The target is prostaglandin E synthase 2 from asterids, possibly a single domain of it.

Target sequence: MAMYFVSTKLKKKHNITDERAALYEAAETWVDALKGREFLGGAKPNLADLAVYGVLRPIRYLKSGRDMVERTRIGDWYADADA

Starting minibinder: SSKEKAKFIADLILNNFNNTLDKAVADDDDDDSEKKLVKRLKNFLKSKLEKFLSIIEDDDDDEDEEEYEILLASIILKDVIKNALSIAKELKKQ

Predicted complex (target, then binder):
Amino acid sequence: MAMYFVSTKLKKKHNITDERAALYEAAETWVDALKGREFLGGAKPNLADLAVYGVLRPIRYLKSGRDMVERTRIGDWYADADA
Amino acid sequence: SSKEKAKFIADLILNNFNNTLDKAVADDDDDDSEKKLVKRLKNFLKSKLEKFLSIIEDDDDDEDEEEYEILLASIILKDVIKNALSIAKELKKQ
Repeated sequence: MAMYFVSTKLKKKHNITDERAALYEAAETWVDALKGREFLGGAKPNLADLAVYGVLRPIRYLKSGRDMVERTRIGDWYADADA
Repeated sequence: SSKEKAKFIADLILNNFNNTLDKAVADDDDDDSEKKLVKRLKNFLKSKLEKFLSIIEDDDDDEDEEEYEILLASIILKDVIKNALSIAKELKKQ
């Protein structure tokens, strides 16, 4: 029991590092897909834009949201979607 | 507690997500494919949040409240971004 518990905590810390890296990669892919447009849908947001906005808005000021906006260019997209 | 805070955040995410998508299709009463995509997105997010919350209950040595918040946000946002990019390709008919 104790050894499983210690192993589980180590897996959580390793998993957090991996998941943060995967998040930043996904955010960079999202911005690349914009290809210079304001939204993925062009001049107006499409359903995909609204889906990402809908999740990002409630977590924007949590640590992961702040870090993602700070470390990637998704913040510019978010500012346009929030307008 | 950590579990209660995680559930509160998950409910906020789900409620805002559902409201955002419902408003987007509220006046589009002739396009069943867009409403079908909204249902797919809602079910996807709900399933991801439920799975995450079940993990917290099994691991209740809650000294690391911040770790659960970070993990929830990272996993959910990453998965939603990936799913949304796939859906965007369907919309463009590349």

All structures and binding effects described here come from computation rather than measurement.

## Variant 1: Ala88→Gly

Ala88, on the binder's third helix, rests against target Leu40. Predicted affinity after Ala88→Gly stands above that of the starting design, and the change is kept. Glycine only grazes target Leu40 and Ala48, while binder Ala84 gains target Trp30 and binder Leu45 gains target Val55. Removing the methyl group may let neighboring side chains settle closer.

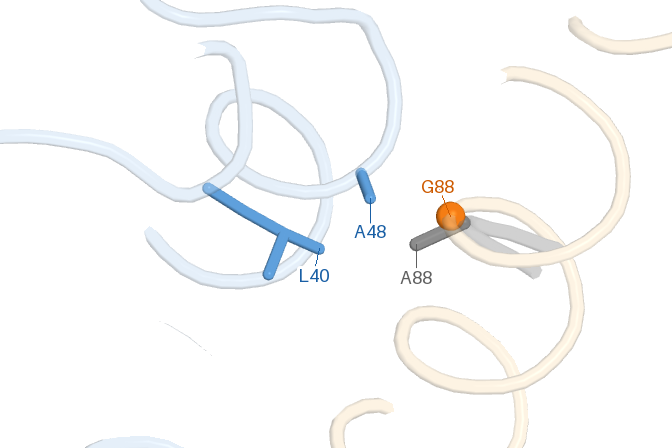
Ala88→Gly, with the old side chain in gray, the new residue in orange, and target Leu40 and Ala48 in blue. Only one of the repeated predictions is pictured each time, with dashes for its possible hydrogen bonds; the discussion ignores those that don't recur across predictions.

## Variant 2: Ile70→Leu and Leu77→Phe

On the same helix, Ile70 touches target Arg20 and Lys63 and makes a backbone hydrogen bond to Ser64. Binder Leu77 sits among target Leu23, Val55, Leu56, Ile59 and Met68. Should both changes be made, recognition is predicted to deteriorate. Leu70 shifts toward target Ile16 and Glu19 without that hydrogen bond, and Phe77 reaches target Ala27, Val52 and Ile74 but leaves Val55. Either shift could be responsible.

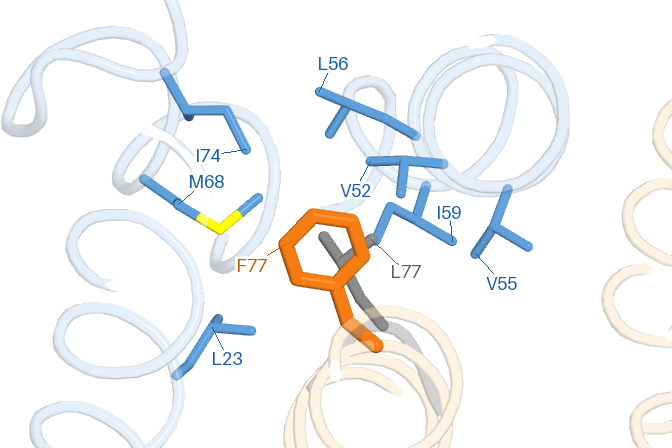
Leu77→Phe among target Leu23, Val55, Met68 and Ile74.

## Variant 3: Glu69→Ile

Binder Glu69, also on helix 3, lies against target Leu62. In the modelled complex, Glu69→Ile is a strongly affinity-reducing change. Isoleucine hardly reaches Leu62, and the binder's second helix loses contacts with target Leu47, Ala51 and Val55. Branching near the backbone may disturb how the binder sits.

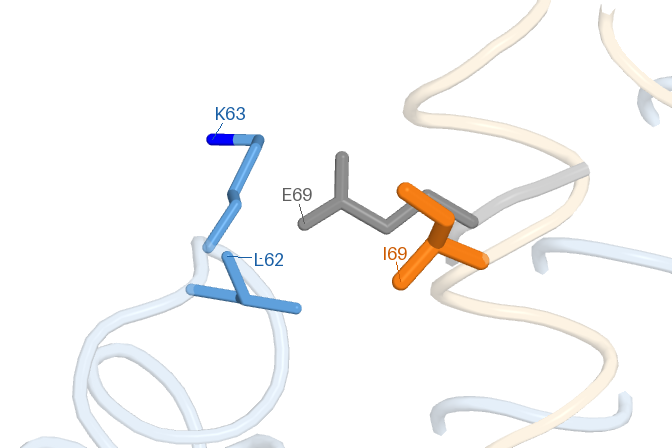
Glu69→Ile beside target Leu62 and Lys63.

## Variant 4: Ser74→Met and Leu77→Phe

Binder Ser74 touches target Glu19 and Leu23, a turn from Leu77 in its hydrophobic pocket. Computed affinity after these changes falls below that of the best design so far. Met74 adds target Arg20 and Phe77 again reaches target Ile74, but the contacts gained with Gly88 disappear. The combined bulk may push the helix outward.

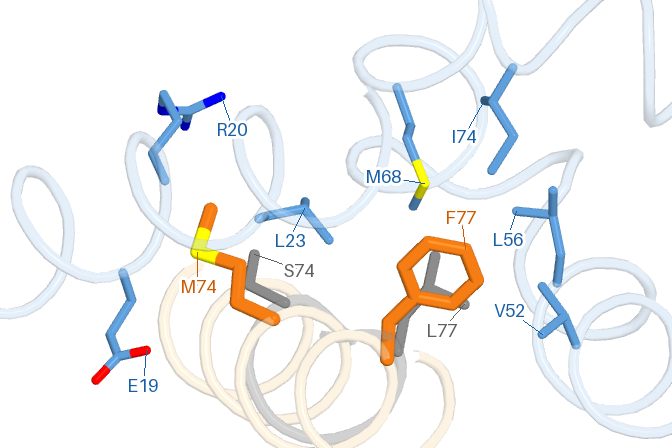
Ser74→Met and Leu77→Phe near target Glu19, Arg20, Leu23 and Ile74.

## Variant 5: Glu69→Val

Valine replaces the binder glutamate that leans on target Leu62. Recognition is expected to deteriorate. Val69 keeps that contact, while binder Thr20 loses target Leu50. Like isoleucine, valine is uncharged and branches near the backbone, so glutamate's flexibility or charge may matter here.

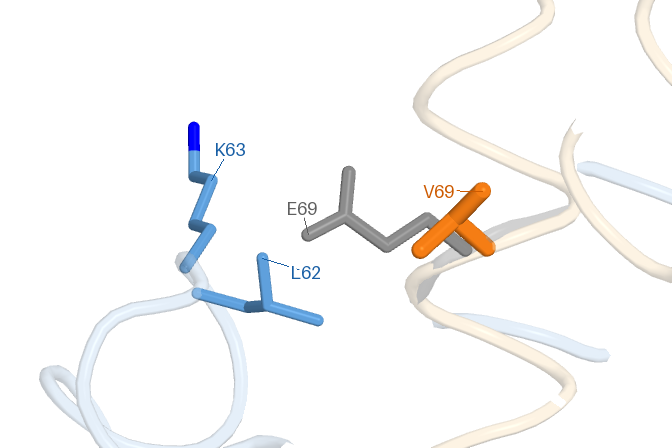
Glu69→Val beside target Leu62 and Lys63.

## Variant 6: Ala24→His and Leu71→Lys

Ala24, on binder helix 1, skims target Leu47 and Leu50, while Leu71 on helix 3 covers target Ile16 and Glu19. The pair is modelled as affinity-reducing. His24 settles against Leu50, but Lys71 leaves Ile16 and scarcely meets Glu19 despite their opposite charges. Lost hydrophobic packing is a plausible cause.

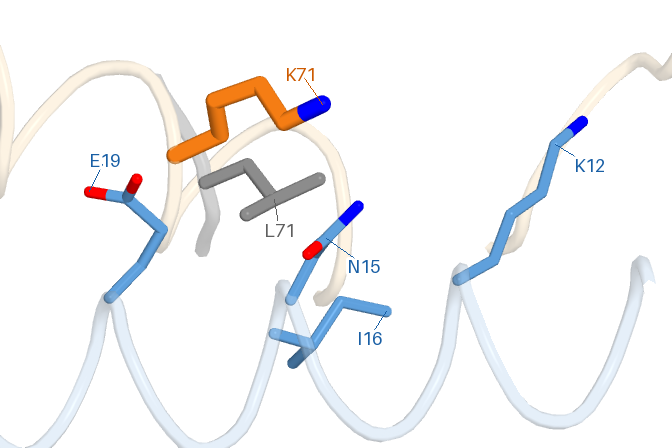
Leu71→Lys near target Ile16 and Glu19.

## Variant 7: Leu41→Arg

Leu41, on binder helix 2, contacts target Ala51. Predicted affinity after Leu41→Arg stands far below that of the best design so far. Arginine finds no stable partner, and binder Asn16, Leu21 and Leu37 lose interactions too. A long, charged side chain probably suits this nonpolar patch poorly.

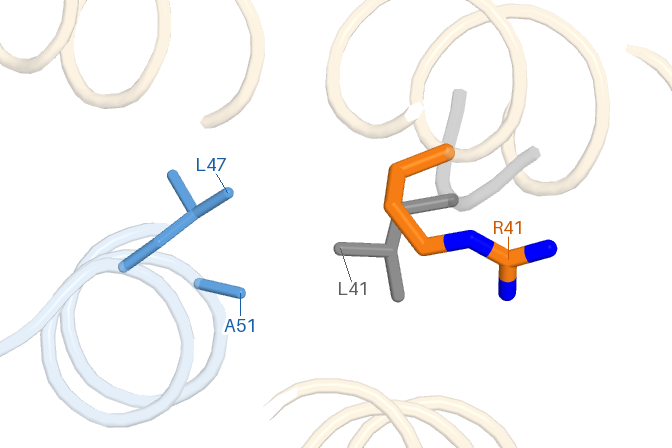
Leu41→Arg near target Leu47 and Ala51.

## Variant 8: Glu67→Asp and Leu85→Asp

Far apart on binder helix 3, Glu67 touches target Ile16 and Leu85 touches target Thr29 and Trp30. With both changes, predicted recognition deteriorates sharply. Asp67 retains its contact, whereas Asp85 holds none. Placing a carboxylate beside the tryptophan seems the likelier cost, though neither change is tested alone.

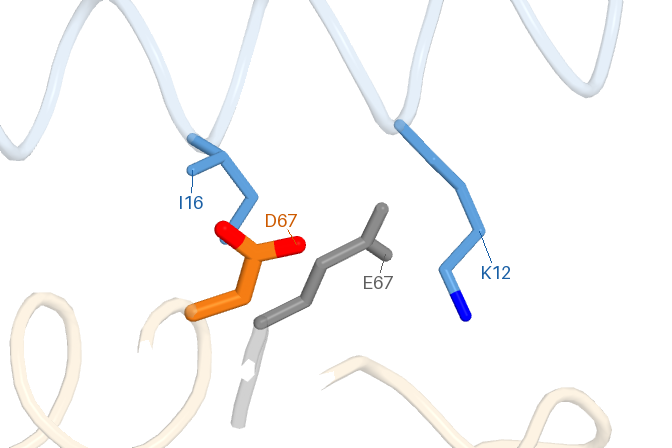
Glu67→Asp near target Lys12 and Ile16.

## Variant 9: Thr20→Tyr and Leu71→Asn

Thr20, on binder helix 1, meets target Leu50, and binder Leu71 covers target Ile16 and Glu19. This variant is computed to be strongly affinity-reducing. Tyr20 extends to target Tyr53, Gly54 and Arg57, but binder Asn16 loses its hydrogen bond to Gly54, and Asn71 only brushes leucine's former partners. Crowding by the ring and loss of the leucine could both contribute.

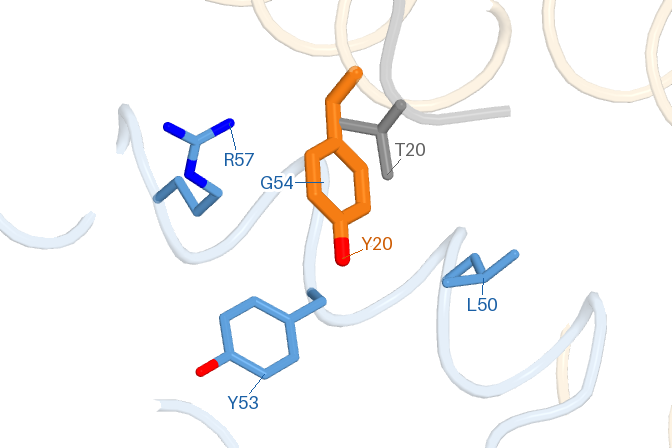
Thr20→Tyr against target Leu50, Tyr53, Gly54 and Arg57.

## Variant 10: Asp62→Gln and Glu67→Asp

Asp62 lies in a binder loop with no lasting target contact, and binder Glu67 touches target Ile16. Predicted affinity after these changes rises above that of the best design so far, so both are carried forward with Gly88. Gln62 remains free, Asp67 keeps Ile16, and binder Asp64 loses a salt bridge to target Lys12. These contacts do not explain the gain, but the tolerance of Asp67 casts more suspicion on Asp85 in variant 8.

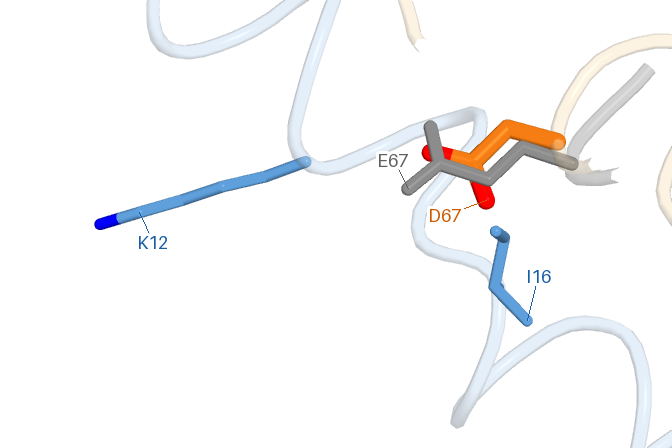
Glu67→Asp beside target Lys12 and Ile16.

## Variant 11: Ile13→Met and Phe17→His

On binder helix 1, Ile13 contacts target Val55 and Ile59, and Phe17 lies over target Ala51, Gly54 and Val55. Should both be changed, recognition is expected to improve, and the pair is kept. The new residues hold the same partners. Binder Val80 regains target Val52, while binder Ile70 releases target Lys63 and Ser64. A flexible methionine and a smaller ring may fit more comfortably, but their effects cannot be separated.

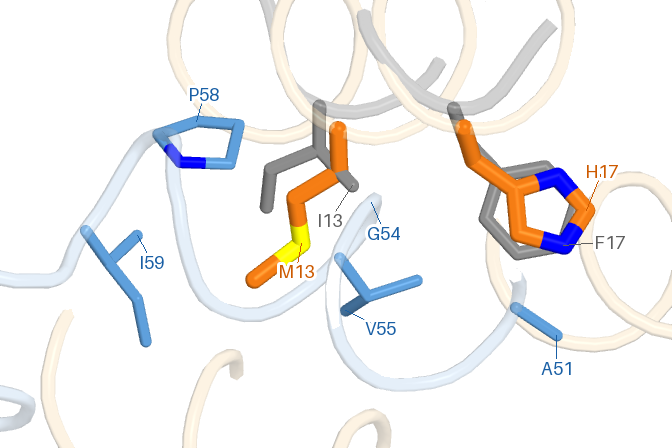
Ile13→Met and Phe17→His against target Ala51, Gly54, Val55 and Ile59.

## Variant 12: Leu77→Phe and Val80→Thr

Binder Leu77 now touches target Leu23, Val55, Leu56 and Met68, and Val80, a turn along, touches target Val52 and Val55. In the modelled complex, the pair reduces affinity. Phe77 again trades Val55 for other pocket residues, Thr80 keeps valine's partners, and binder Lys78 loses its salt bridge to target Glu19. The ring's bulk or a hydroxyl in nonpolar surroundings may be the cost.

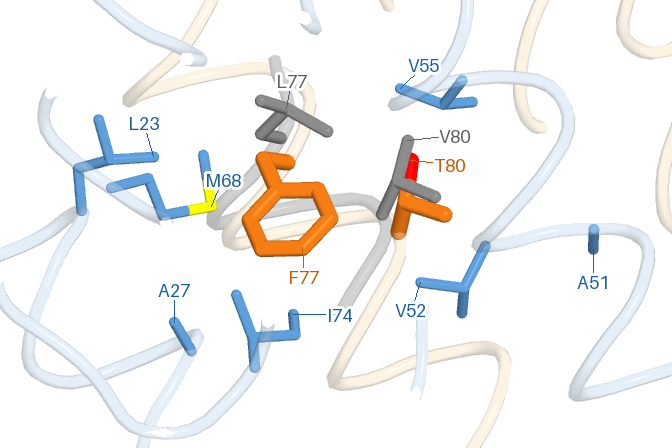
Leu77→Phe and Val80→Thr among target Leu23, Val52, Val55 and Met68.

## Variant 13: Ile70→Leu and Leu77→Phe

This pair returns on the updated binder, where Ile70 touches only target Arg20 and Leu77 occupies its usual pocket. Computed affinity lands far below that of the best design so far. Leu70 turns to target Ile16 and Glu19, Phe77 leaves target Val55, and binder Asp67 loses both target Ile16 and a salt bridge to Lys13. Helix 3 may be displaced.

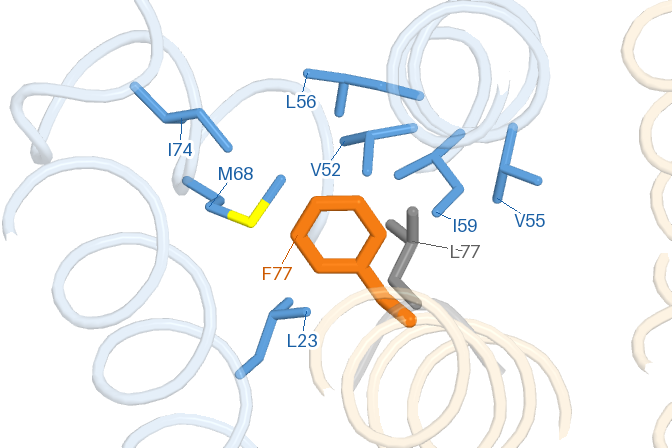
Leu77→Phe among target Leu23, Val55, Ile59 and Ile74.

## Variant 14: Asn16→Ser and Ile70→Leu

Asn16, on binder helix 1, hydrogen-bonds to the backbone of target Gly54 and touches Pro58, while binder Ile70 meets target Arg20. With both changes, recognition is predicted to continue essentially unaltered, and neither is kept. Ser16 preserves both of asparagine's interactions, and Leu70 moves to target Ile16 and Lys63. A smaller hydrogen-bond partner may suffice at position 16.

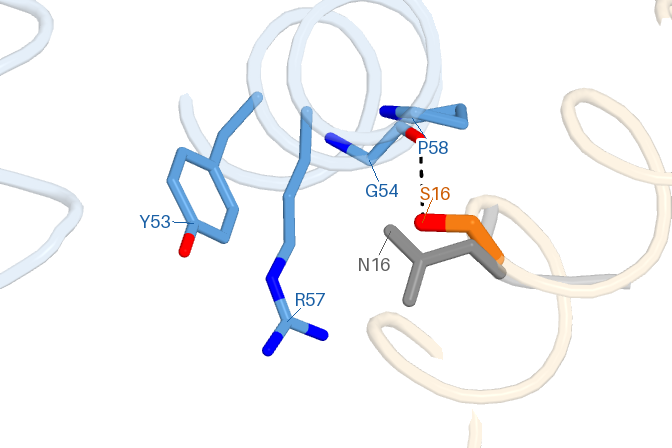
Asn16→Ser near target Gly54 and Pro58.

## Variant 15: Met13→Ile and Ile70→Leu

Binder Met13, against target Val55 and Ile59, reverts to isoleucine, and Ile70 is again replaced beside target Arg20. The combination is modelled as affinity-reducing. Ile13 keeps the same partners, Leu70 meets target Ile16 and Ser64, and binder Asp67 loses its salt bridge. Since variant 14 tolerates Leu70, this hints at a preference for methionine at 13 without proving it.

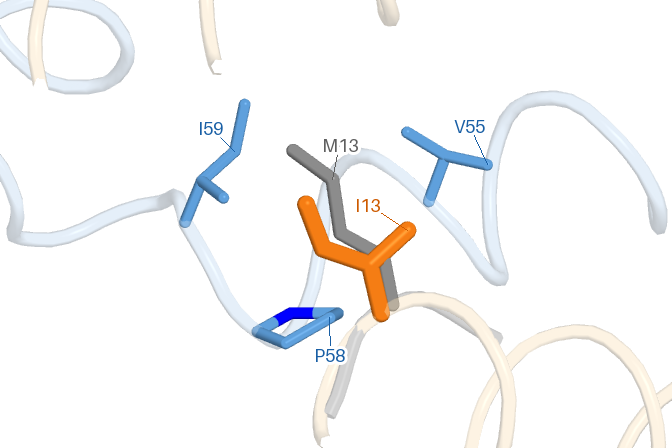
Met13→Ile beside target Val55, Pro58 and Ile59.

## Variant 16: Leu21→Thr and Tyr68→Ser

Leu21, on binder helix 1, rests on target Leu50, while Tyr68 on helix 3 has no consistent target partner. Predicted affinity after these changes stands far below that of the best design so far. The binder cannot be placed reliably, so its new contacts are unknown. Losing two large side chains might weaken the interface or the binder's own fold.

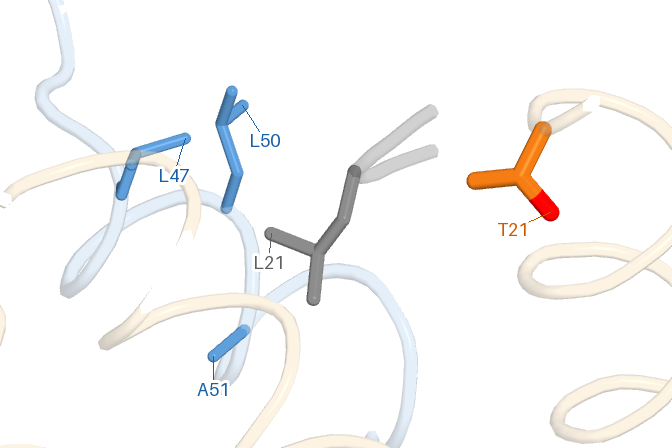
Leu21→Thr near target Leu47, Leu50 and Ala51, with the variant overlaid on the earlier design's pose.

## Variant 17: Leu21→Gln and Ser74→Tyr

Binder Leu21 contacts target Leu50, and binder Ser74 sits against target Glu19 and Leu23. Should both be replaced, recognition is expected to deteriorate severely. The arrangement of the complex is again too uncertain to assign contacts. A polar residue at 21 and bulk at 74 each echo earlier losses, and either could be the cause.

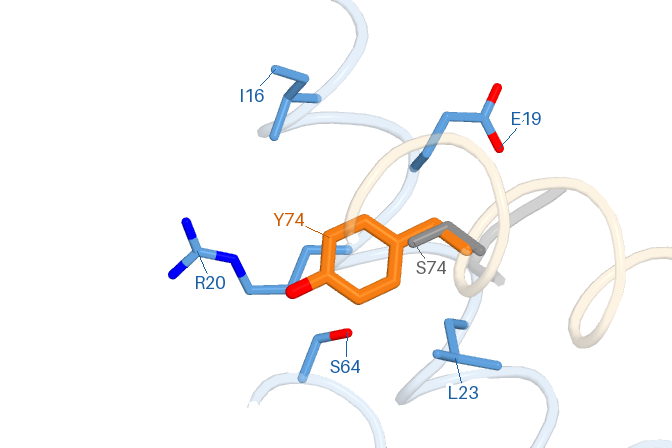
Ser74→Tyr near target Glu19, Arg20 and Leu23.

## The best design

Variant 11 is the best overall, with predicted binding far better than the starting design's. It carries Ile13→Met, Phe17→His, Asp62→Gln, Glu67→Asp and Ala88→Gly.

Final sequence: SSKEKAKFIADLMLNNHNNTLDKAVADDDDDDSEKKLVKRLKNFLKSKLEKFLSIIEDDDDQEDEEDYEILLASIILKDVIKNALSIGKELKKQ

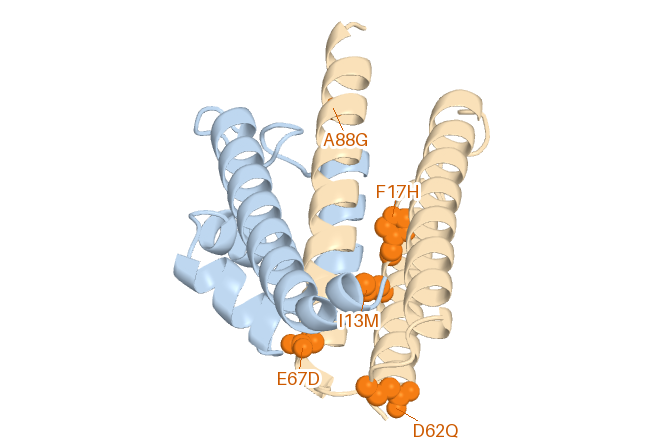
The final complex, with the target in pale blue, the binder in pale orange and the changed side chains as orange spheres.

## What this target wants

The predictions favor moderately sized nonpolar side chains across the target's hydrophobic face. Binder Leu77, Val80, Ile81 and Leu85 cover the surface around target Leu23, Trp30, Val52 and Val55, while binder Leu21, Leu41 and Leu71 cover target Leu50, Ala51 and Ile16, respectively. On the binder, they also favor glycine at 88, Met13 paired with His17, Gln62 paired with Asp67, glutamate at 69 and a small residue at 74. The favored design hydrogen-bonds from position 16 to target Gly54, and its Asp59, Asp67 and Lys78 form salt bridges with target Lys12, Lys13 and Glu19.

The clearest binder changes to avoid, each tested alone, are arginine at 41 and isoleucine or valine at 69. Paired changes also argue against polar or charged residues at 21, 71 and 85, and against bulk at 74. Every variant with Phe77 is predicted to bind less well even though the ring reaches more of the target, so the predictions favor keeping leucine in that pocket.